The target is ThiS from an unclassified Arthrobacter, a small sulfur-carrier protein of thiamine biosynthesis.

Target sequence: MSFTLNGQPRNTVSVSTLKHLITELTGRELTDAGQPIDKKQLGIAVAVNAELVPRTRWVEVTIQNGDDIEILTAVQGG

The binder is a 79-residue minibinder with this starting sequence: MSKEELRKELARLLFNFIRRATEIGINTEDAIDGIGYLENDPNEVKDFGNKLLEKYEGIDDEEIKKIRKEIKEVLEKLQ

Modelled complex:
Amino acid sequence: MSFTLNGQPRNTVSVSTLKHLITELTGRELTDAGQPIDKKQLGIAVAVNAELVPRTRWVEVTIQNGDDIEILTAVQGG
Amino acid sequence: MSKEELRKELARLLFNFIRRATEIGINTEDAIDGIGYLENDPNEVKDFGNKLLEKYEGIDDEEIKKIRKEIKEVLEKLQ
């Protein structure tokens, strides 16, 4: 399975949902509602194929072959 | 275009606005966090859009100016 993340091609063998992808990228543990366990501001927004995906849907959205995923992250130290 | 389609279009435009603003160095930390909480409620998306346009005025970037105009047009249709 392959997809694009922020314009870069990716081949994944272990990531099935947006929740899992976000945890892998950030190291942040999330609830099924997409809330960080440590309750600190997450600063992340996700769009799949140019459509915004709210945090509450991350656990149910599976990554499909050919998906174009964009992730916005807060600039640290800003 | 239905209200649901307009809401989706507005959400897409807001995401693209924030992405471009971030690319050109504007501090968008609160906007990124806020848009990640938006549900599929049209009132929430409208309120977020209005606040975003108010907070990020006067940006001298042609792509931002274009997206800003498109956001205003969709907000008018959602009125």
């Amino acid at each position: 399975m392959s997809f694009t993340l922020n314009g870069q091609p990716r081949n994944t063998v272990s990531v099935s949902t947006l929740k899992h992808l976000i945890t892998e990228l950030t190291g942040r543990e999330l609830t099924d509602a997409g809330q960080p366990i440590d309750k600190k501001q997450l600063g992340i927004a996700v769009a799949v194929n140019a459509e915004l995906v709210p945090r509450t849907r991350w656990v149910e959205v599976t990554i499909q072959n050919g998906d174009d995923i964009e992730i916005l992250t807060a600039v640290q130290g800003g | 275009m239905s209200k649901e389609e307009l809401r989706k279009e507005l959400a897409r435009l807001l995401f693209n606005f924030i992405r471009r603003a971030t690319e050109i160095g504007i501090n968008t930390e609160d906007a990124i966090d806020g848009i990640g909480y938006l549900e599929n409620d049209p009132n929430e998306v409208k309120d977020f859009g209005n606040k975003l346009l108010e907070k990020y005025e006067g940006i001298d970037d042609e792509e931002i100016k274009k997206i800003r105009k498109e956001i205003k047009e969709v907000l008018e249709k959602l009125q």

The site on ThiS is a stretch of sheet that includes Ala45, Val46, Ala47, Glu70 and Leu72, bordered by loops carrying Gln35, Gly43 and Leu52 and by a helix carrying Arg55, Thr56 and Arg57. The binder meets it with its first two helices and the loop that follows them.

All structures here are models, and every effect on binding is predicted from them rather than measured. Each mutant carries one substitution and is compared with the parent, the leading design at that point.

## Arg19Glu

Arg19, on the binder's first helix, lies against the target's Leu72 and Glu70 and forms a salt bridge with the latter. What happens when its charge is reversed?

The mutant scores below the parent, and Arg19 stays. Glu19 still touches Leu72 but puts a negative charge beside Glu70, so an attraction has probably become a repulsion.

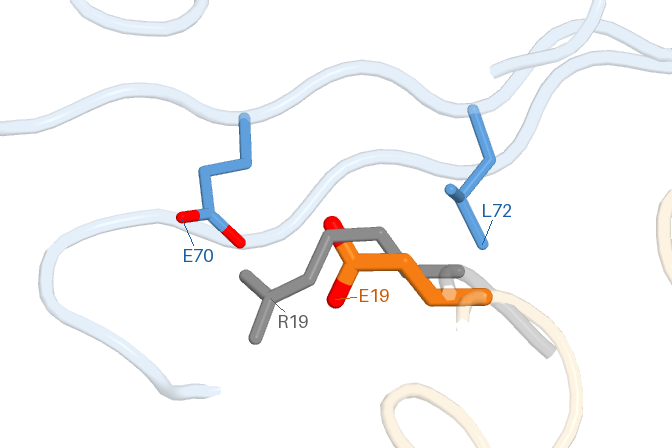
Arg19Glu beside Glu70 and Leu72, with the old side chain in gray, the new one in orange and the target's residues in blue. These views use one predicted model apiece and draw its polar contacts as dashes; the text counts only contacts that most of the models share.

## Asp33Glu

On the second helix, Asp33 touches the target's Gln41, hydrogen-bonds to the backbone of Gly43 and forms a salt bridge with Arg55. Does one more methylene matter?

It is predicted to be beneficial, and this mutant becomes the parent. Glu33 keeps those interactions and adds a hydrogen bond to the target's Leu42 backbone. The extra reach seems to let the carboxylate engage more of the loop without giving up Arg55.

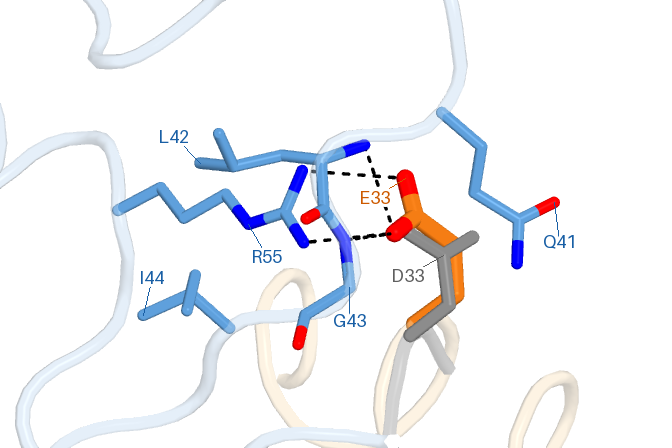
Asp33Glu with the target's Gln41, Leu42, Gly43 and Arg55.

## Tyr37Gln

The binder's Tyr37 rests against the target's Gln35 and Arg55 and hydrogen-bonds to both. How does glutamine compare?

It scores above tyrosine, so Gln37 joins Glu33 in the parent. Its side chain keeps only a hydrogen bond to Gln35, while the binder's Glu39 shifts its packing from the target's Pro54 to Thr56. A smaller polar residue may sit more easily here, though the contacts alone do not explain the gain.

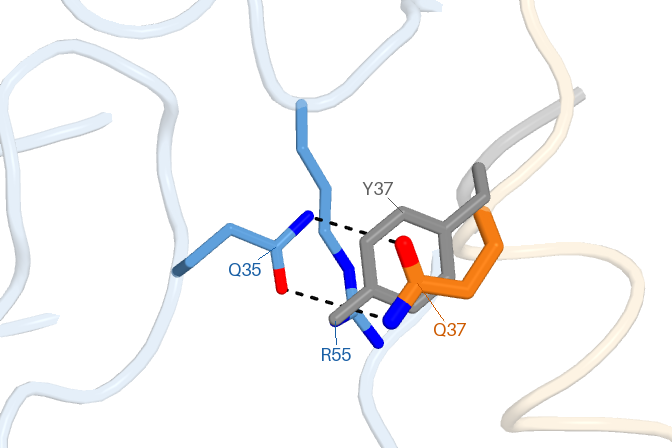
Tyr37Gln with the target's Gln35 and Arg55.

## Asn40Trp

Asn40, in the loop after the binder's second helix, touches the target's Pro54. What does a large aromatic side chain do there?

The substitution is predicted to be deleterious and is dropped. Trp40 retains Pro54, reaches the target's Arg57 and hydrogen-bonds to the Leu52 backbone. These added contacts do not account for the decline; perhaps the ring is awkward to accommodate at this edge.

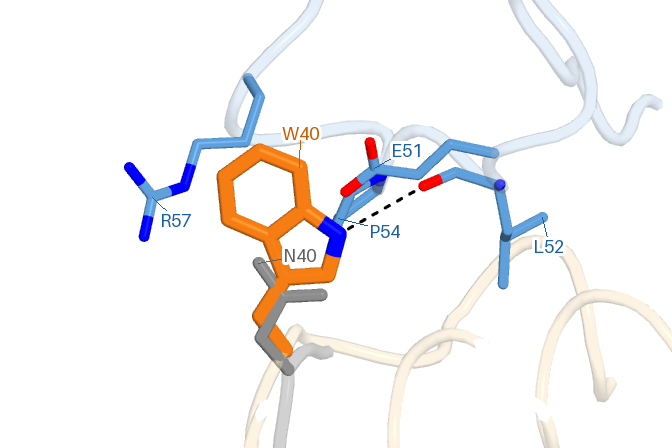
Asn40Trp with the target's Leu52, Pro54 and Arg57.

## Glu33Asp

The binder's Glu33 engages the target's Gln41, Arg55 and the backbone of Leu42 and Gly43. How does aspartate fare now that position 37 is glutamine?

It scores far below the parent, which keeps Glu33. Asp33 holds on to Gln41, Gly43 and Arg55 but loses the Leu42 hydrogen bond, and the binder's Gln37 leaves the target's Gln35 to lean on Arg55. Both comparisons at position 33 suggest that reach matters as well as charge.

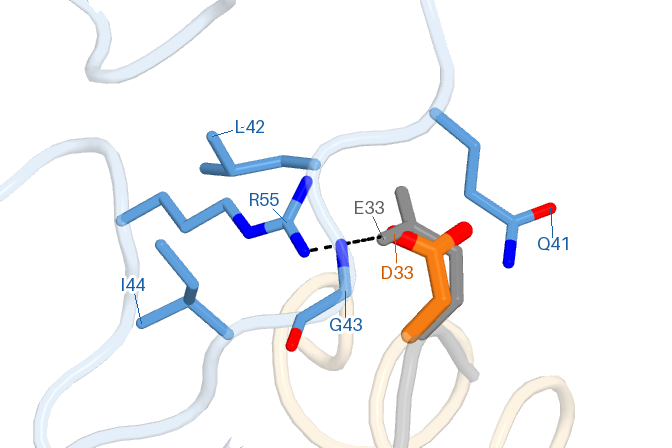
Glu33Asp with the target's Gln41, Leu42, Gly43 and Arg55.

## Phe15Met

From the first helix, Phe15 spans the target's Ala45, Val46, Ala47, Leu52, Glu70 and Leu72. Can methionine take its place?

The mutant scores below the parent and is set aside. Met15 reaches only Ala47, Leu52 and Leu72, and the binder's Ile35 loses touch with Leu52. A slender chain probably covers this largely nonpolar patch less well than a broad ring.

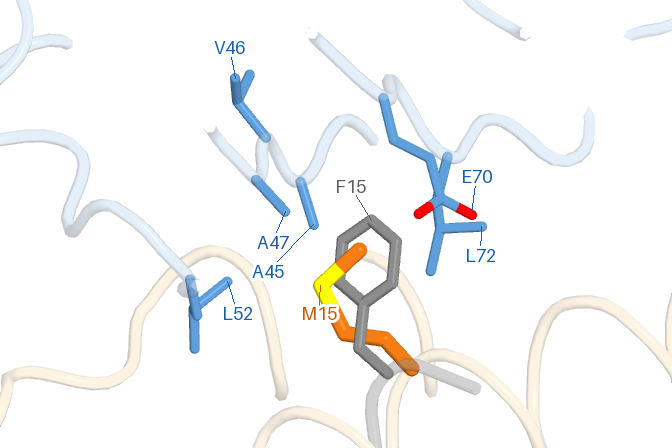
Phe15Met with the target's Ala45, Val46, Ala47, Leu52, Glu70 and Leu72.

## Asn27Asp

Asn27 lies in the loop between the binder's first two helices and has no lasting contact with ThiS. Does a negative charge here register?

The substitution is predicted to be neutral, and the parent is unchanged. Asp27 also stays clear of the target, presumably leaving its charge little to act on.

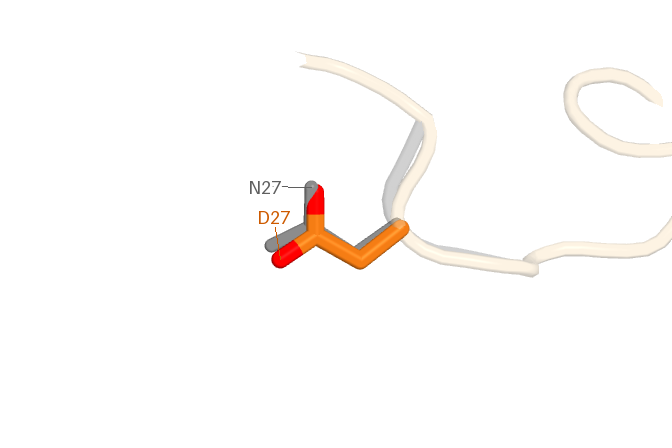
Asn27Asp, with no target residue near enough to draw.

## Asn40Glu

The binder's Asn40 contacts only the target's Pro54. What comes of putting glutamate there?

The mutant scores about level with the parent, so Asn40 remains. Glu40 keeps Pro54 and forms a salt bridge with the target's Arg57. Such a pair may gain little if both charges are already well served by water.

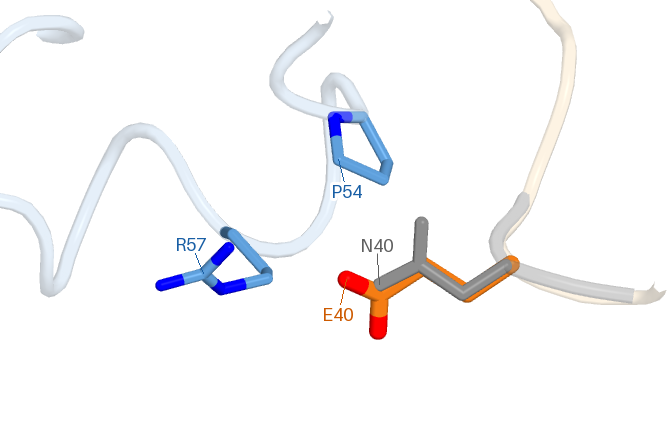
Asn40Glu with the target's Pro54 and Arg57.

## Leu38Phe

Just past the binder's second helix, Leu38 sits against the target's Leu52. How does phenylalanine do in that spot?

It is predicted to be strongly deleterious and is not kept. Phe38 still touches Leu52, but on the binder's first helix, Ala11 loses that same residue and Lys8 loses its packing against the target's Glu51. The ring may be nudging that helix away.

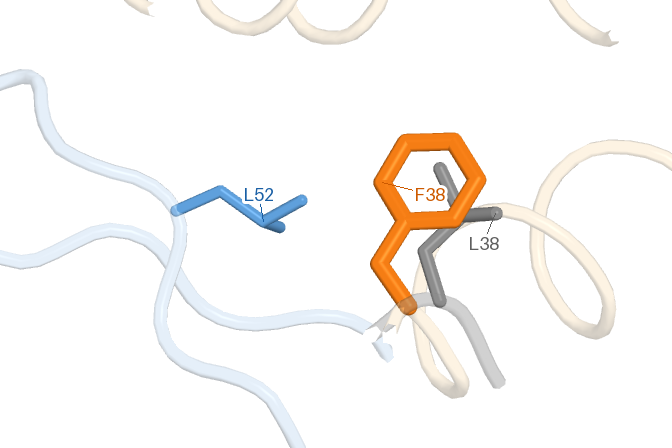
Leu38Phe with the target's Leu52.

## Thr22Ala

Thr22, on the binder's first helix, makes no persistent contact with ThiS. What if it is trimmed to alanine?

The prediction is neutral, and Thr22 stays. Ala22 likewise sits apart from the target, so there is probably no interaction to gain or lose.

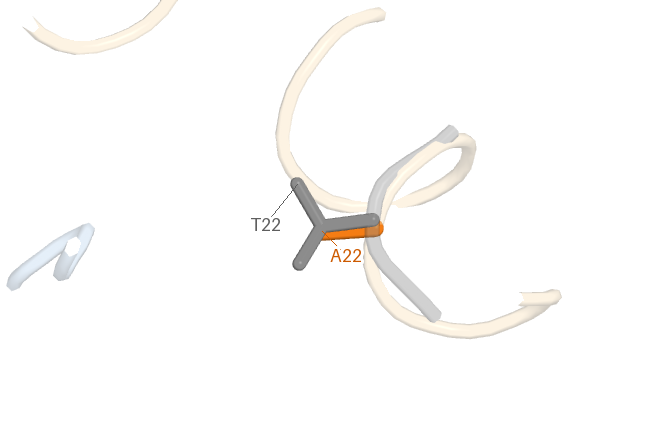
Thr22Ala, with no target residue in range to draw.

## Arg12Asn

In the parent, Arg12 of the first helix only grazes the target's Ala50. Does a shorter, uncharged residue make a difference?

The two designs score about alike, and the parent stands. Asn12 settles against Ala50, but that small contact seems to matter little, as does the lost charge.

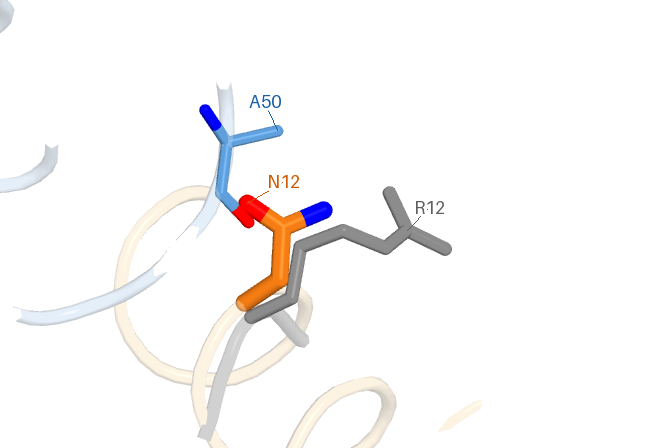
Arg12Asn with the target's Ala50.

## Gln37Ala

The binder's Gln37 hydrogen-bonds to the target's Gln35. What follows from cutting it back to a methyl group?

This mutant scores below the parent and is discarded. Ala37 cannot make that bond and merely brushes the target's Arg55. The binder's Glu33 also loses its bond to the Leu42 backbone, and Glu39 its packing against Thr56, suggesting that glutamine helps position its neighbors.

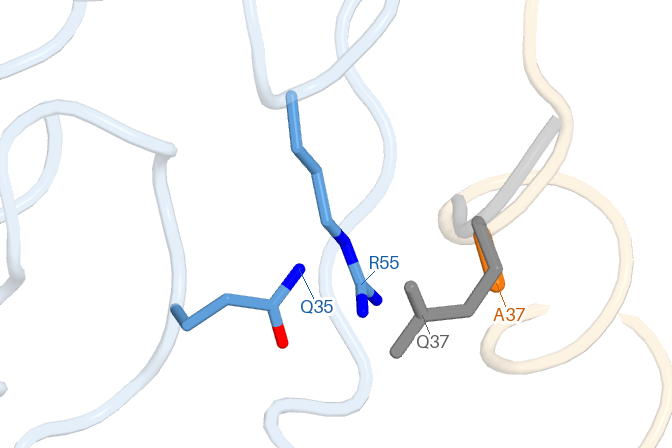
Gln37Ala with the target's Gln35 and Arg55.

## Gln37Met

Methionine is about as long as the binder's Gln37 but lacks the amide that bonds to the target's Gln35. How does the exchange turn out?

It is predicted to be strongly deleterious, so Gln37 remains. Met37 finds no stable partner on ThiS, and the binder's Gly36 loses its hydrogen bond with the target's Arg55. Since tyrosine also bonds to Gln35 yet scores below glutamine, the position seems to favor hydrogen bonding combined with modest bulk.

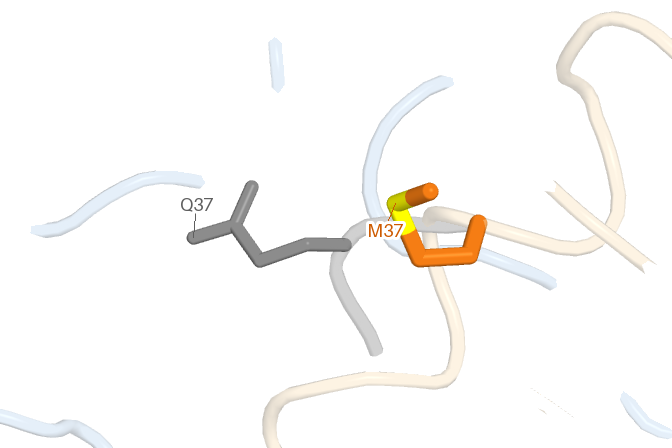
Gln37Met, with the old binder laid onto the new pose and no target residue near enough to draw.

## Ile32Tyr

Ile32, on the second helix, nestles among the target's Gly43, Ile44, Leu72, Thr73 and Ala74. What is the effect of tyrosine here?

The mutant falls far below the parent and is dropped. Tyr32 loses Ile44, and elsewhere the binder's Ile18, Gln37 and Leu38 part from the target's Leu72, Gln35 and Leu52, respectively. Such scattered losses suggest that the ring is too large and shifts the binder's seating.

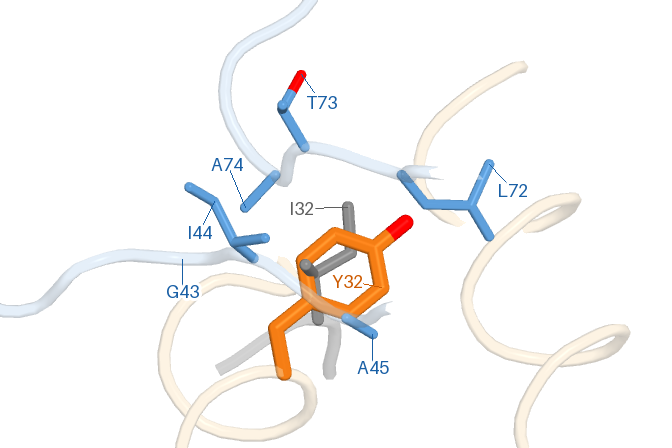
Ile32Tyr with the target's Gly43, Ile44, Leu72, Thr73 and Ala74.

## Ile18Met

Ile18, on the binder's first helix, rests on the target's Leu72. Does an unbranched hydrophobic residue behave differently?

It scores far below isoleucine, which is retained. Met18 only skims Leu72, although the binder's Ile35 gains a contact with the target's Ala45. Isoleucine's compact, branched shape probably fits better against Leu72 and may also brace the binder's own helices.

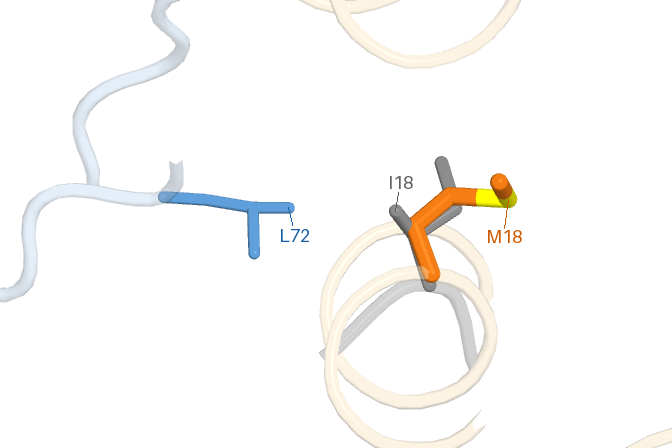
Ile18Met with the target's Leu72.

## Phe15Asp

The binder's Phe15 covers the target's Ala45 to Ala47, along with Leu52, Glu70 and Leu72. What does a short, charged side chain do there?

The predicted effect is strongly deleterious, and Phe15 stays. Asp15 makes only glancing contacts with the target's Ala47, Ala50, Leu52 and Leu72. The binder's Lys8 loses its salt bridge to Glu51, and Arg19 comes off Leu72. Aspartate covers even less than methionine and likely pays a further cost for bringing charge onto a greasy surface.

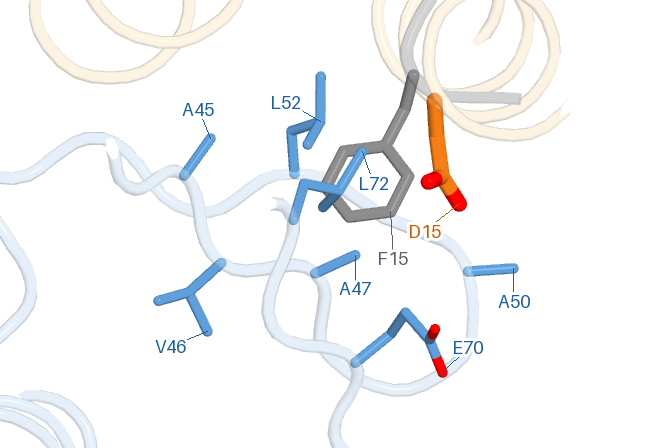
Phe15Asp with the target's Ala45, Val46, Ala47, Leu52, Glu70 and Leu72.

## Ile35Leu

On the binder's second helix, Ile35 touches the target's Leu52. What changes when its branch point moves?

The substitution is predicted to be neutral and is not carried forward. Leu35 keeps Leu52 and adds the target's Ala45, so either isomer appears to fill this space adequately.

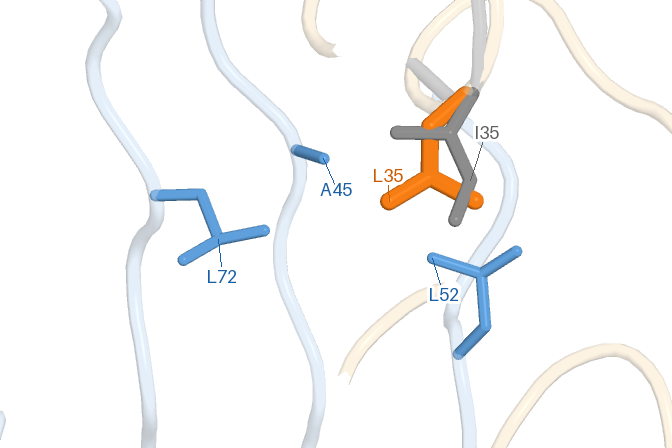
Ile35Leu with the target's Ala45, Leu52 and Leu72.

## The resulting design

The best design carries Asp33Glu and Tyr37Gln. It scores far above the starting binder, and its interface is modelled with confidence.

Final sequence: MSKEELRKELARLLFNFIRRATEIGINTEDAIEGIGQLENDPNEVKDFGNKLLEKYEGIDDEEIKKIRKEIKEVLEKLQ

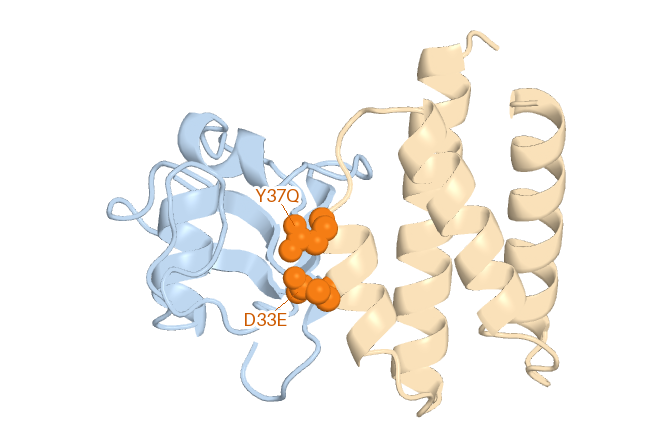
The whole final complex, with the target in pale blue, the binder in pale orange and the side chains that differ from the start as orange spheres.

## What ThiS asks of a binder

The predictions favor a closely fitted hydrophobic center. On the binder, that means a broad ring, Phe15, over the target's Ala45 to Ala47, and branched aliphatic residues around it: Ile18 against Leu72, Ile32 between Gly43 and Ala74, and Leu38 with either Ile35 or Leu35 against Leu52.

Around that center they favor polar side chains of suitable length and charge. The binder's Arg19 pairs with the target's Glu70, Glu33 reaches both Arg55 and the backbone of Leu42 and Gly43, and Gln37 hydrogen-bonds to Gln35. Binder positions 12, 22 and 27 tolerate the substitutions tried, and position 40 accepts asparagine or glutamate.

The predictions argue against a negative charge facing the target's Glu70, aspartate at binder positions 15 or 33, methionine at 15, 18 or 37, alanine at 37, and the aromatic rings tried at 32, 37, 38 and 40. An added contact is not enough by itself: what these models appear to reward is a side chain that suits its own patch of ThiS while leaving its neighbors' interactions in place.